Student: The target here is a BON domain-containing protein from Comamonadaceae, and the sequence shown may be only one domain of it. The binder is an 85-residue minibinder.
Target sequence: MRLKSTVFLLLLIPAANLFAQEDLLNPFGDPFVQLSSGLPGCPVPSEPVYSRAQFQSLAHERSQRGVSCWLAGRCRLPNAYLYDREIVPRVKLAINASGQFGDTSLWALGERRFVWLKGCVSSDEQARRLEQLVRGLDDVEGVYLELMTGTDGAAPYPIKR
Starting binder sequence: GKSPEEQAEEIYNDFIEDKEEIEKELGVKFGDFVEEKKEFYLLMFLEVVKTENPEEFLGFLAQMFPELTKEQLIKLLIKVLKKLQ

Here is the predicted structure of the unmutated complex.
């Protein structure tokens, strides 16, 4: 008798928590694009995932940092996240124009003027050249690498389902 | 009165009803994503109705409509402020 009541209570609690904590896929629309596709079999990265609580708490911060600077004419855009829609296409153009990354499978995510480079390269030296190229582009604050050499290892990033 | 959640929903519904008129007045297109991302826009309008600071209003509108210029965002701010009266 006690066991049946306990199981019923536990099943109700987990279900309610799951609905309240449902994740959202890239709810802010941060730019995420494929740069190259030259290494077949490279695992495809997932777009960023936020809990509903993270989404709600970040909405204010994302919107407000930089507004006064922008209104005073000292900043070109009202927050750092708005640069990302300019940065990520610039990354794609630079990678393609270089001609050096045809044997890679790469994706870029722009977030707050940081560029996250994900995917597969042919060598560690190629990864270094990639980072240096992107770090030198206008408006880029920094670069994070989530890269593997070849396609056979465990991906260093969450994989798209 | 109305709760902030009710005010946000009314602003969202009015925006959707007036979307084509607003696009024409501002000279822009919002596309289909405003309806496809209803939950995001309701969250952002909820933050708008909770604030009393016009600079914060502009910050939220810039996040919601990243393709608008400063001048277009100010026109949109004036429209939203009129609906809150």
């Amino acid at each position: 008798m006690r066991l049946k009541s306990t199981v019923f209570l536990l099943l109700l609690i987990p279900a309610a928590n799951l609905f309240a904590q449902e994740d959202l896929l890239n709810p802010f629309g941060d730019p995420f694009v494929q740069l190259s596709s030259g290494l077949p079999g490279c695992p495809v990265p997932s777009e960023p995932v936020y809990s509903r609580a993270q989404f709600q708490s970040l909405a204010h911060e994302r919107s407000q940092r930089g507004v006064s600077c922008w209104l005073a004419g000292r900043c070109r855009l009202p927050n750092a996240y708005l640069y990302d829609r300019e940065i990520v296409p610039r990354v794609k153009l630079a990678i393609n124009a270089s001609g050096q990354f045809g044997d890679t499978s790469l994706w870029a995510l722009g977030e707050r003027r940081f560029v996250w480079l994900k995917g597969c390269v042919s060598s560690d030296e190629q990864a270094r050249r990639l980072e240096q190229l992107v770090r030198g582009l206008d408006d880029v604050e920094g670069v994070y690498l989530e890269l593997m050499t070849g396609t056979d290892g465990a991906a260093p990033y969450p994989i798209k389902r | 009165g109305k709760s902030p959640e009710e005010q946000a929903e009314e602003i969202y519904n009015d925006f959707i009803e007036d979307k084509e008129e607003i696009e024409k007045e501002l000279g822009v297109k919002f596309g289909d994503f405003v309806e496809e991302k209803k939950e995001f826009y309701l969250l952002m309008f909820l933050e708008v109705v909770k604030t009393e600071n016009p600079e914060e209003f502009l910050g939220f509108l810039a996040q919601m409509f990243p393709e608008l210029t400063k001048e277009q965002l100010i026109k949109l701010l004036i429209k939203v402020l009129k609906k809150l009266q």
How does this starting design sit on the target?

Tutor: Everything we discuss is computed: the structures and the outcomes come from a prediction model, and nobody has measured binding. In the modelled complex, the binder mostly uses helices 2, 3 and 4 against a helical stretch of the target from Arg52 to Leu71. On binder helix 2, Glu39 forms a salt bridge with target Arg52, while Phe40 and Leu43 pack on target Phe55. On helix 3, Glu55 hydrogen-bonds to target Ser68, the backbone of Glu56 hydrogen-bonds to target Gln64, and Phe60 packs around target His60. On helix 4, Lys70 and Leu73 both lie against target Trp70. Binder Pro66, in a loop, rests on target Arg85.

Student: Start with helix 2. What does p.Leu43Tyr/p.Met44Tyr do?

Tutor: This variant is superior by the score, so both changes enter the parent sequence. Leu43 packs on target Phe55, Gln56 and Ala59; Tyr43 keeps Phe55 and Ala59. The bigger difference is next door, where Met44 has only slight contact with the target. Tyr44 packs on target Ala59 and Ser63 and hydrogen-bonds to the backbone of Ala59. A likely reason is that tyrosine offers both an aromatic face and a polar hydroxyl, though the two changes aren't tested apart.

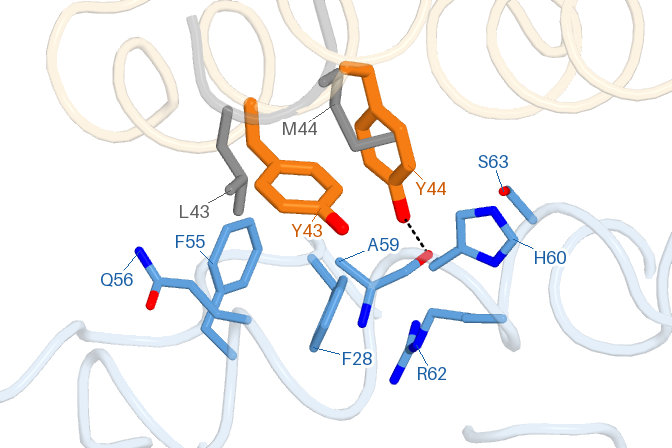
Close-up of p.Leu43Tyr/p.Met44Tyr near target Phe55, Ala59 and Ser63, with the old side chains gray, the new ones orange and the target's residues blue. Here and below, any dashes link polar atoms that lie close in one sampled model; the discussion ignores those that don't recur across predictions.

Student: Next, p.Glu56Tyr/p.Pro66Glu. One change is on helix 3, the other in the loop facing target Arg85.

Tutor: Modelled binding is strongly diminished, and the parent sequence stays. Glu56 packs on target Gln64 and also holds it through a backbone hydrogen bond; Pro66 packs on Arg85. With both replaced, the model finds no placement it trusts. Tyrosine's extra bulk may be awkward beside Gln64, but the pair can't be separated. An acidic residue facing Arg85 sounds attractive, yet it doesn't rescue this variant.

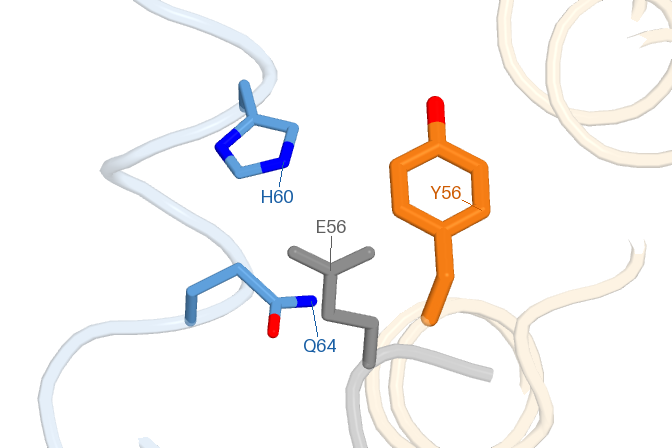
Close-up of p.Glu56Tyr near target His60 and Gln64, with the variant laid onto the parent's pose.

Student: What about p.Glu39Asp/p.Phe40Met/p.Phe60Leu? The charge at 39 is kept, and both phenylalanines become aliphatic.

Tutor: By the model, this variant is far less likely to bind. In the parent, Glu39 pairs with target Arg52 and packs on Leu24, Phe40 packs on Phe28, and Phe60 packs on His60 and Gln64. None of these contacts can be relied on in the variant, whose pose is uncertain. Losing two aromatic rings probably costs something, but the shorter acid at 39 could matter as well.

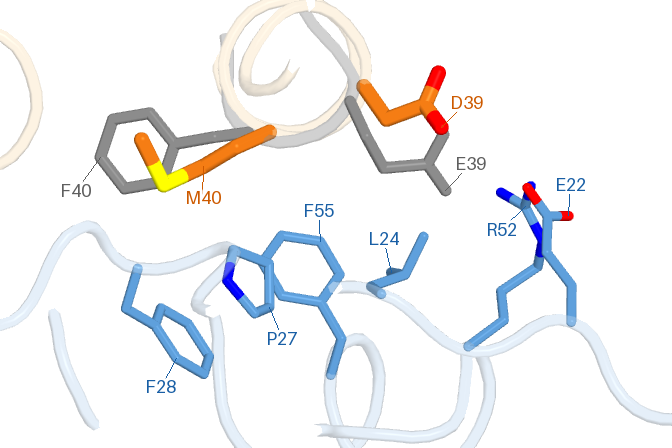
Close-up of p.Phe40Met and p.Glu39Asp near target Phe28 and Arg52, with the variant laid onto the parent's pose.

Student: Now p.Tyr43Phe/p.Tyr44Glu, which revisits the two tyrosines.

Tutor: The modelled interface deteriorates badly, so the tyrosines remain. Phe43 still packs on the target, touching Gln56 and Ala59 but no longer Phe55. Glu44 keeps only a faint contact with Ala59, without the hydrogen bond to its backbone or the packing on Ser63. A charged side chain is plausibly a poor substitute for an aromatic one here, although the change at 43 may contribute.

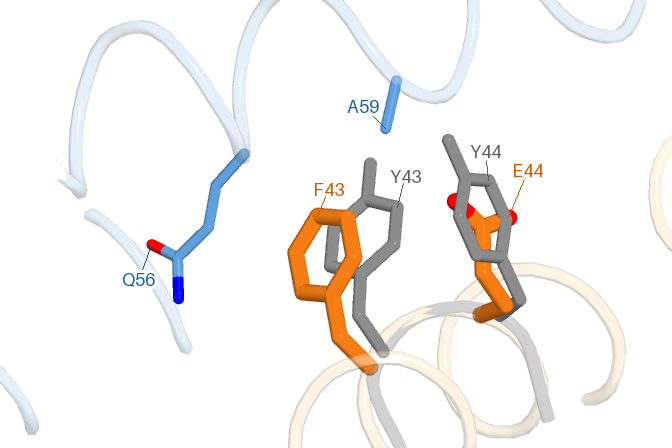
Close-up of p.Tyr43Phe/p.Tyr44Glu near target Gln56 and Ala59, with the parent binder laid onto the variant's pose.

Student: Then p.Phe40Ile/p.Tyr44Leu/p.Gly59Ile, three greasy replacements. Is extra hydrophobicity useful?

Tutor: Not in this combination: it is far inferior by the score. Phe40 loses its ring, and Leu44 cannot make the side-chain hydrogen bond that Tyr44 makes to the backbone of target Ala59. Gly59 sits close to target Ser63, Gln64 and Val67, so isoleucine's bulk may also crowd that spot. The model settles on no dependable pose, and the blame can't be divided.

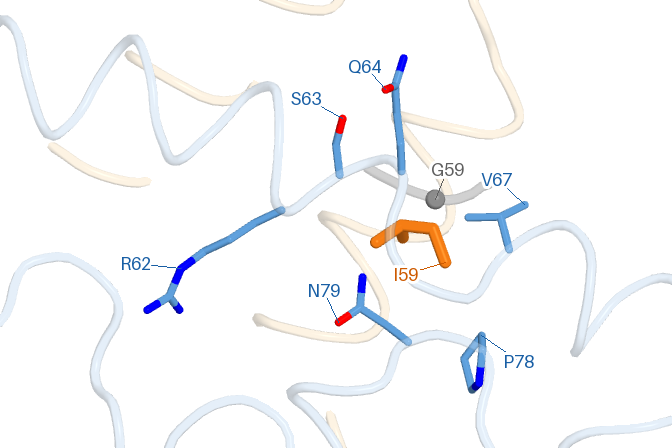
Close-up of p.Gly59Ile near target Ser63, Gln64 and Val67.

Student: Consider p.Phe40Tyr/p.Lys70Asn. The first keeps an aromatic ring; the second removes a charge on helix 4.

Tutor: Binding is predicted to weaken greatly. Tyr40 packs on target Phe28 and even adds Phe55, so contact loss at 40 doesn't explain the result. Asn70 still packs on Trp70 but loses the hydrogen bond to its backbone and the packing on Leu71, perhaps because asparagine is shorter than lysine. The whole pose also shifts, with Leu73 moving from Trp70 to Pro78, so the cause stays uncertain.

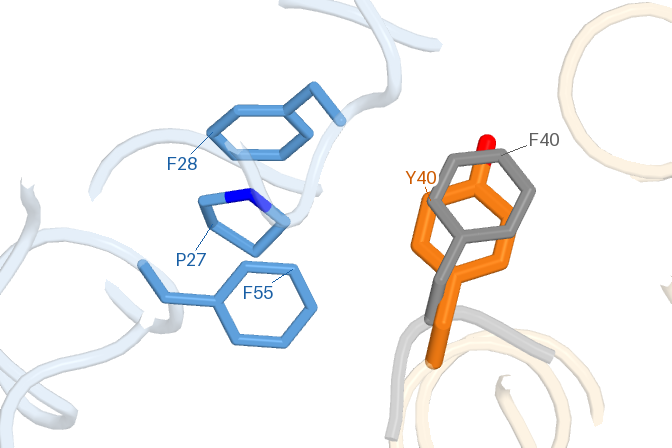
Close-up of p.Phe40Tyr near target Pro27, Phe28 and Phe55.

Student: And p.Glu55Ile/p.Gly59Ser/p.Lys70Leu, which swaps two charged residues for aliphatic ones?

Tutor: The model predicts much weaker binding. In the parent, Glu55 packs on target Val67 and Leu71 while hydrogen-bonding to Ser68, and Lys70 hydrogen-bonds to the backbone of Trp70. Isoleucine and leucine side chains can make neither hydrogen bond, which is a likely part of the loss. Gly59Ser is a small change, but its share is unknown, and the variant has no trustworthy pose.

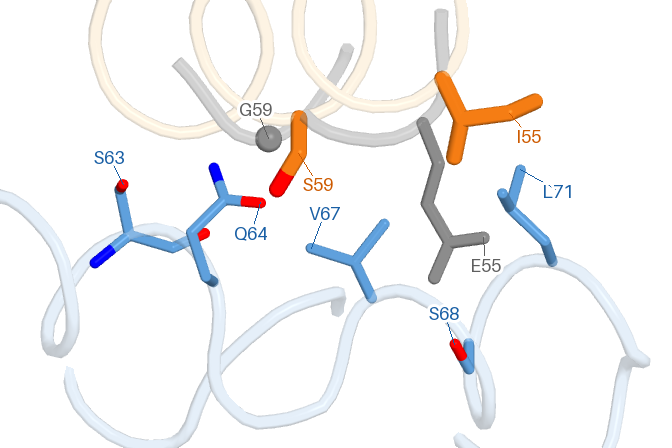
Close-up of p.Gly59Ser and p.Glu55Ile near target Ser63, Val67 and Ser68, with the variant laid onto the parent's pose.

Student: Perhaps polar replacements behave differently. Take p.Glu55Asn/p.Glu56Thr/p.Gly59Lys.

Tutor: They don't here; this variant is far less likely to bind, by the model. Asn55 can still hydrogen-bond in principle, but it is shorter than glutamate and uncharged. Thr56 replaces the residue packed on target Gln64, and Lys59 puts a long side chain where glycine had none. That added size may be hard to fit, but with no reliable pose, the three effects stay tangled.

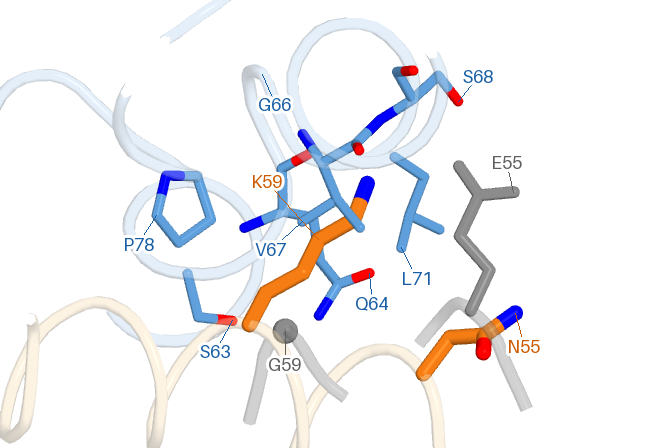
Close-up of p.Glu55Asn and p.Gly59Lys near target Ser63, Gln64 and Ser68, with the variant laid onto the parent's pose.

Student: What happens with p.Phe40Val/p.Tyr44Thr/p.Phe60Ile?

Tutor: The modelled interface is much worse, and no placement is convincing. Three aromatic residues go at once: Phe40 from target Phe28, Tyr44 from Ala59 and Ser63, and Phe60 from His60 and Gln64. Threonine keeps a hydroxyl but not the ring. The loss of aromatic surface is a reasonable suspect, though no single position can be blamed.

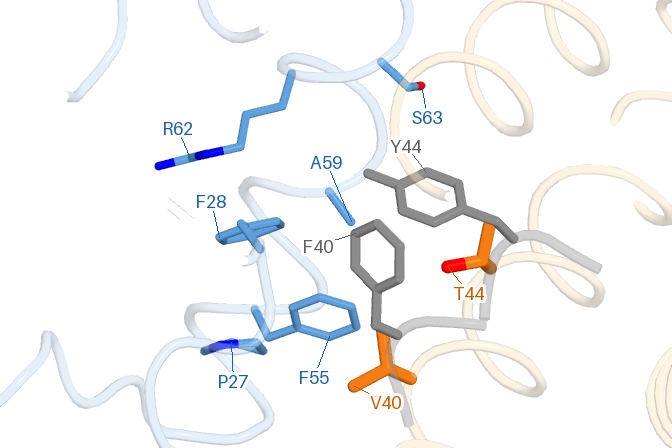
Close-up of p.Phe40Val/p.Tyr44Thr near target Phe28, Ala59 and Ser63.

Student: A gentler pair, then: p.Glu55Asp/p.Lys70Ser. The acid stays an acid.

Tutor: Even so, the variant is far inferior by the score, and its pose can't be trusted. Asp55 has glutamate's charge on a shorter side chain, and Ser70 is both shorter than lysine and uncharged. Reach may therefore matter at target Ser68 and Trp70, but the pair doesn't show which change hurts more.

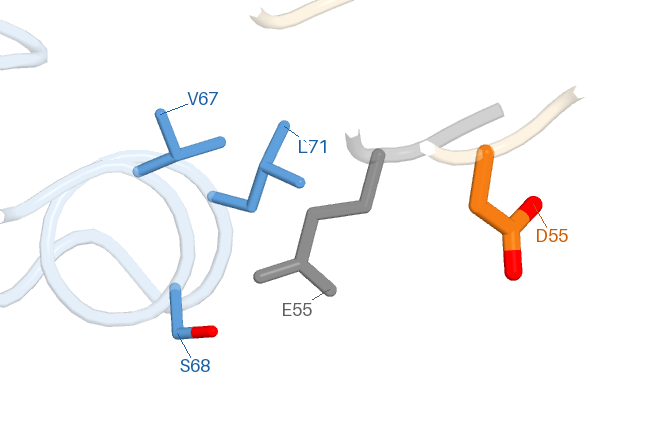
Close-up of p.Glu55Asp near target Val67, Ser68 and Leu71, with the variant laid onto the parent's pose.

Student: Next is p.Asn53Ser/p.Leu58Ile. Does residue 53 even reach the target?

Tutor: Not steadily, before or after. Still, the pair is predicted to boost binding, and both changes join the parent sequence. Leu58 only grazes target Trp70 and Leu71, whereas Ile58 packs on Trp70. That firmer hydrophobic contact may help, even though Glu55 loses its hydrogen bond to Ser68 in this model. What Ser53 contributes is unclear.

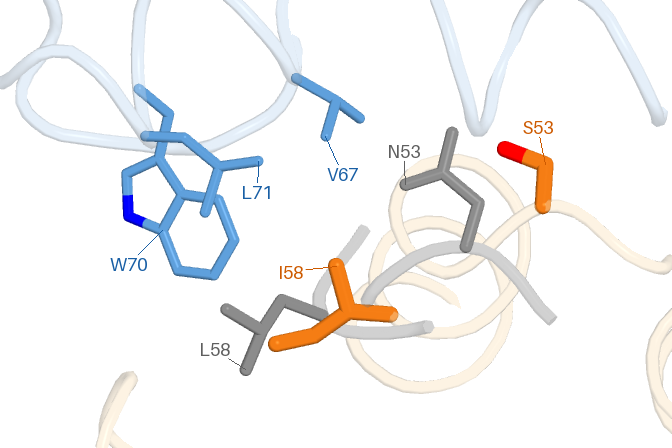
Close-up of p.Leu58Ile/p.Asn53Ser near target Trp70 and Leu71.

Student: How about p.Val28Ala/p.Val34Ile/p.Phe40Val, where only residue 40 faces the target?

Tutor: This one is inferior by the score, though not drastically, and none of it is kept. Positions 28 and 34 have no steady target contact either way. Phe40 packs on target Phe28 and Phe55; Val40 keeps Phe55 but trades Phe28 for Pro27. Valine is smaller and lacks a ring, which may explain the drop, but the two loop changes could also play a part.

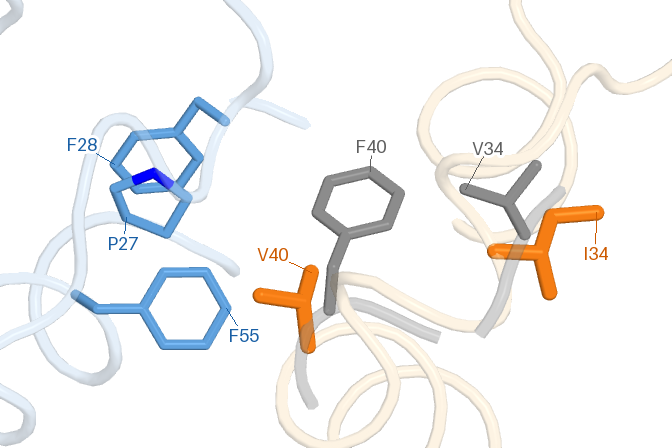
Close-up of p.Phe40Val/p.Val34Ile near target Pro27, Phe28 and Phe55.

Student: Now p.Ile11Leu/p.Val28Ala/p.Gly31Ser. None of these seems to touch the target.

Tutor: Right, and yet the variant is superior by the score, so all three changes are carried forward. The only recorded gain is indirect: the unchanged Glu39 now also packs on target Phe55. The contacts don't really explain the improvement. An effect on the binder's own fold is possible, but nothing here shows it.

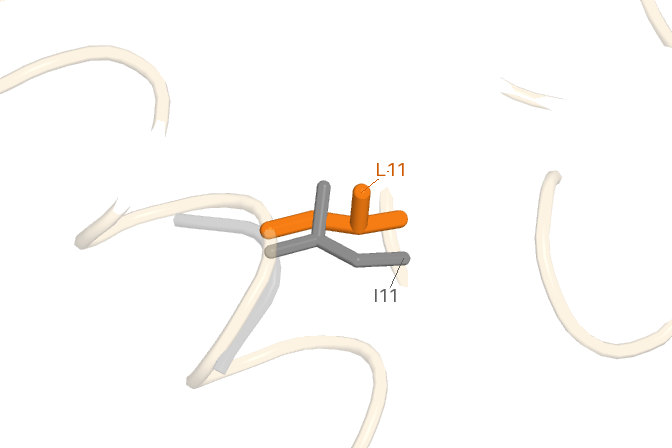
Close-up of p.Ile11Leu, with no target residue close enough to be drawn.

Student: Back to the interface with p.Glu39Tyr/p.Pro66Trp. Glu39 also lies near target Glu22, so would losing its charge help?

Tutor: The model says no: predicted binding is far weaker. Glu39 does have a like charge nearby in Glu22, but it also has its salt bridge with target Arg52, and tyrosine can't replace that. Trp66 meanwhile puts a large ring where proline packs on Arg85. No confident pose emerges, so the two losses can't be weighed separately.

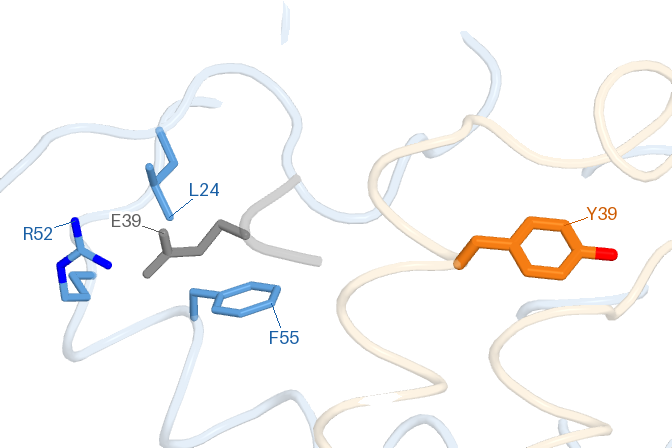
Close-up of p.Glu39Tyr near target Leu24, Arg52 and Phe55, with the variant laid onto the parent's pose.

Student: And p.Glu39Gln/p.Tyr44Leu, with glutamine being nearly the same size as glutamate?

Tutor: Modelled binding is again greatly diminished. Gln39 hardly reaches Arg52, and being neutral it can't form a salt bridge. Leu44 has no steady contact at all, where Tyr44 held target Ala59 and Ser63. New contacts appear elsewhere, including a hydrogen bond from Glu55 to Ser68, but they don't make up the difference. Both changes remove something, so the blame is shared.

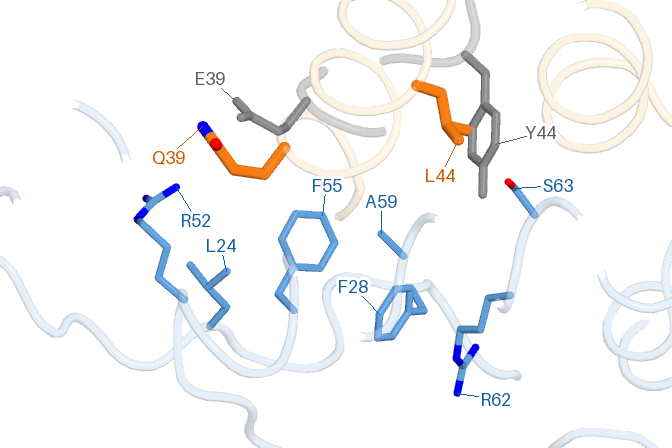
Close-up of p.Glu39Gln/p.Tyr44Leu near target Arg52, Ala59 and Ser63.

Student: What of p.Lys37Glu/p.Leu73Glu, which puts two acids at the edges of the interface?

Tutor: It is far less likely to bind, by the model. Leu73 packs on target Trp70, and a charged glutamate is probably a poor partner for that largely hydrophobic surface. Lys37 has only light contact with target Pro27, Phe28 and Gly29, but reversing its charge could still matter. The variant's pose is unreliable.

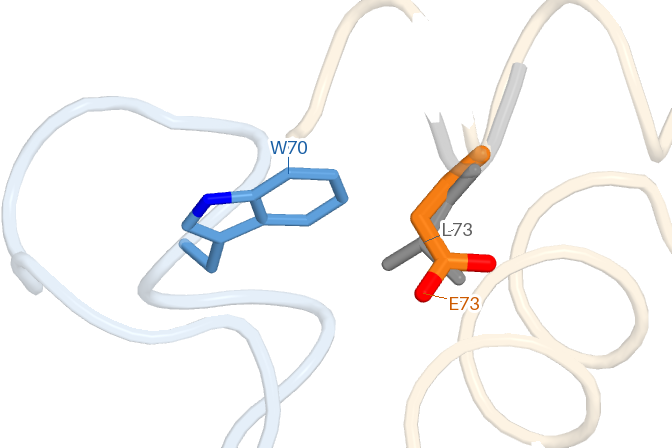
Close-up of p.Leu73Glu near target Trp70.

Student: Finally for these positions, p.Tyr43Phe/p.Gly59Ala, both small changes.

Tutor: The variant is plainly inferior, though not among the severe losses, and the parent sequence stands. Phe43 keeps target Phe55 and Ala59 and adds Gln56, while Ala59 packs on Val67. Glu67 even gains a salt bridge with Arg85. Against that, Glu39 loses its packing on Phe55. The contacts don't clearly account for the drop.

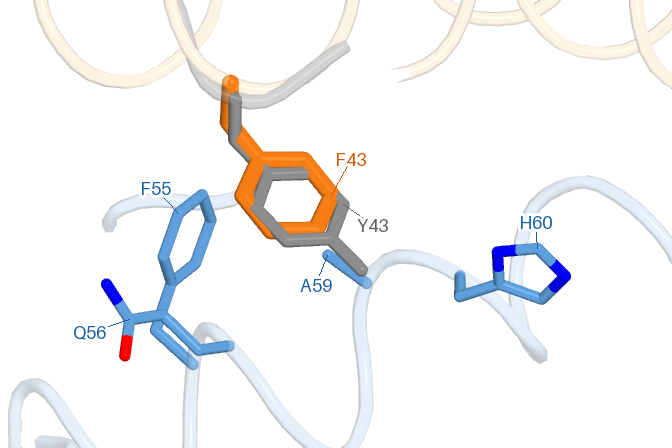
Close-up of p.Tyr43Phe near target Phe55, Gln56 and Ala59.

Student: Which design comes out best overall?

Tutor: The parent sequence as it now stands, carrying p.Ile11Leu/p.Val28Ala/p.Gly31Ser/p.Leu43Tyr/p.Met44Tyr/p.Asn53Ser/p.Leu58Ile. It is far superior to the starting design by the score, and the model is confident in its interface.
Final binder sequence: GKSPEEQAEELYNDFIEDKEEIEKELGAKFSDFVEEKKEFYLYYFLEVVKTESPEEFIGFLAQMFPELTKEQLIKLLIKVLKKLQ

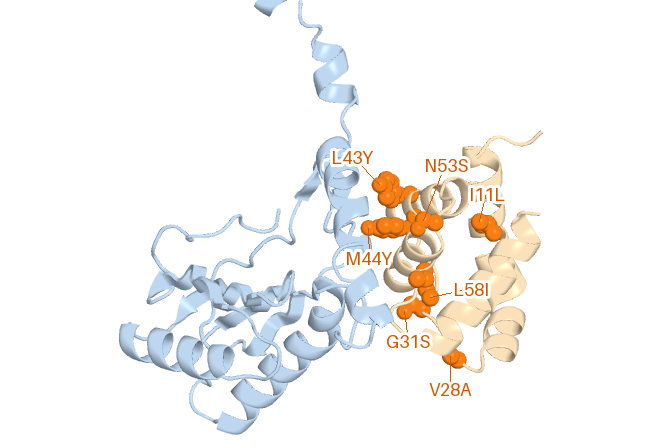
The whole final complex, with the target pale blue, the binder pale orange and the side chains that differ from the start shown as orange spheres.

Student: So what does this target want from a binder?

Tutor: The predictions favor aromatic side chains on helix 2: Phe40 by target Phe28 and Phe55, and Tyr43 and Tyr44 along Phe55, Ala59 and Ser63. Every replacement tried at 40 or 44 after the tyrosines arrived scores worse, but always alongside other changes. At 39, they favor glutamate for Arg52; aspartate, glutamine and tyrosine all appear in losing variants.

On helix 3, Glu55 and Glu56 are best kept near Ser68 and Gln64, Phe60 by His60, and Gly59 small, since even alanine there belongs to a losing pair. Around Trp70, the favored set is isoleucine at 58, leucine at 73 and a long, hydrogen-bonding lysine at 70. Pro66 suits Arg85 better than the glutamate or tryptophan variants do. What to avoid, then, is trimming the aromatics, shortening or neutralizing the key charged residues, putting acid against Trp70, and adding bulk at 59. These are cautious lessons, because no change is tested alone, and the gains from residues far from the target remain unexplained.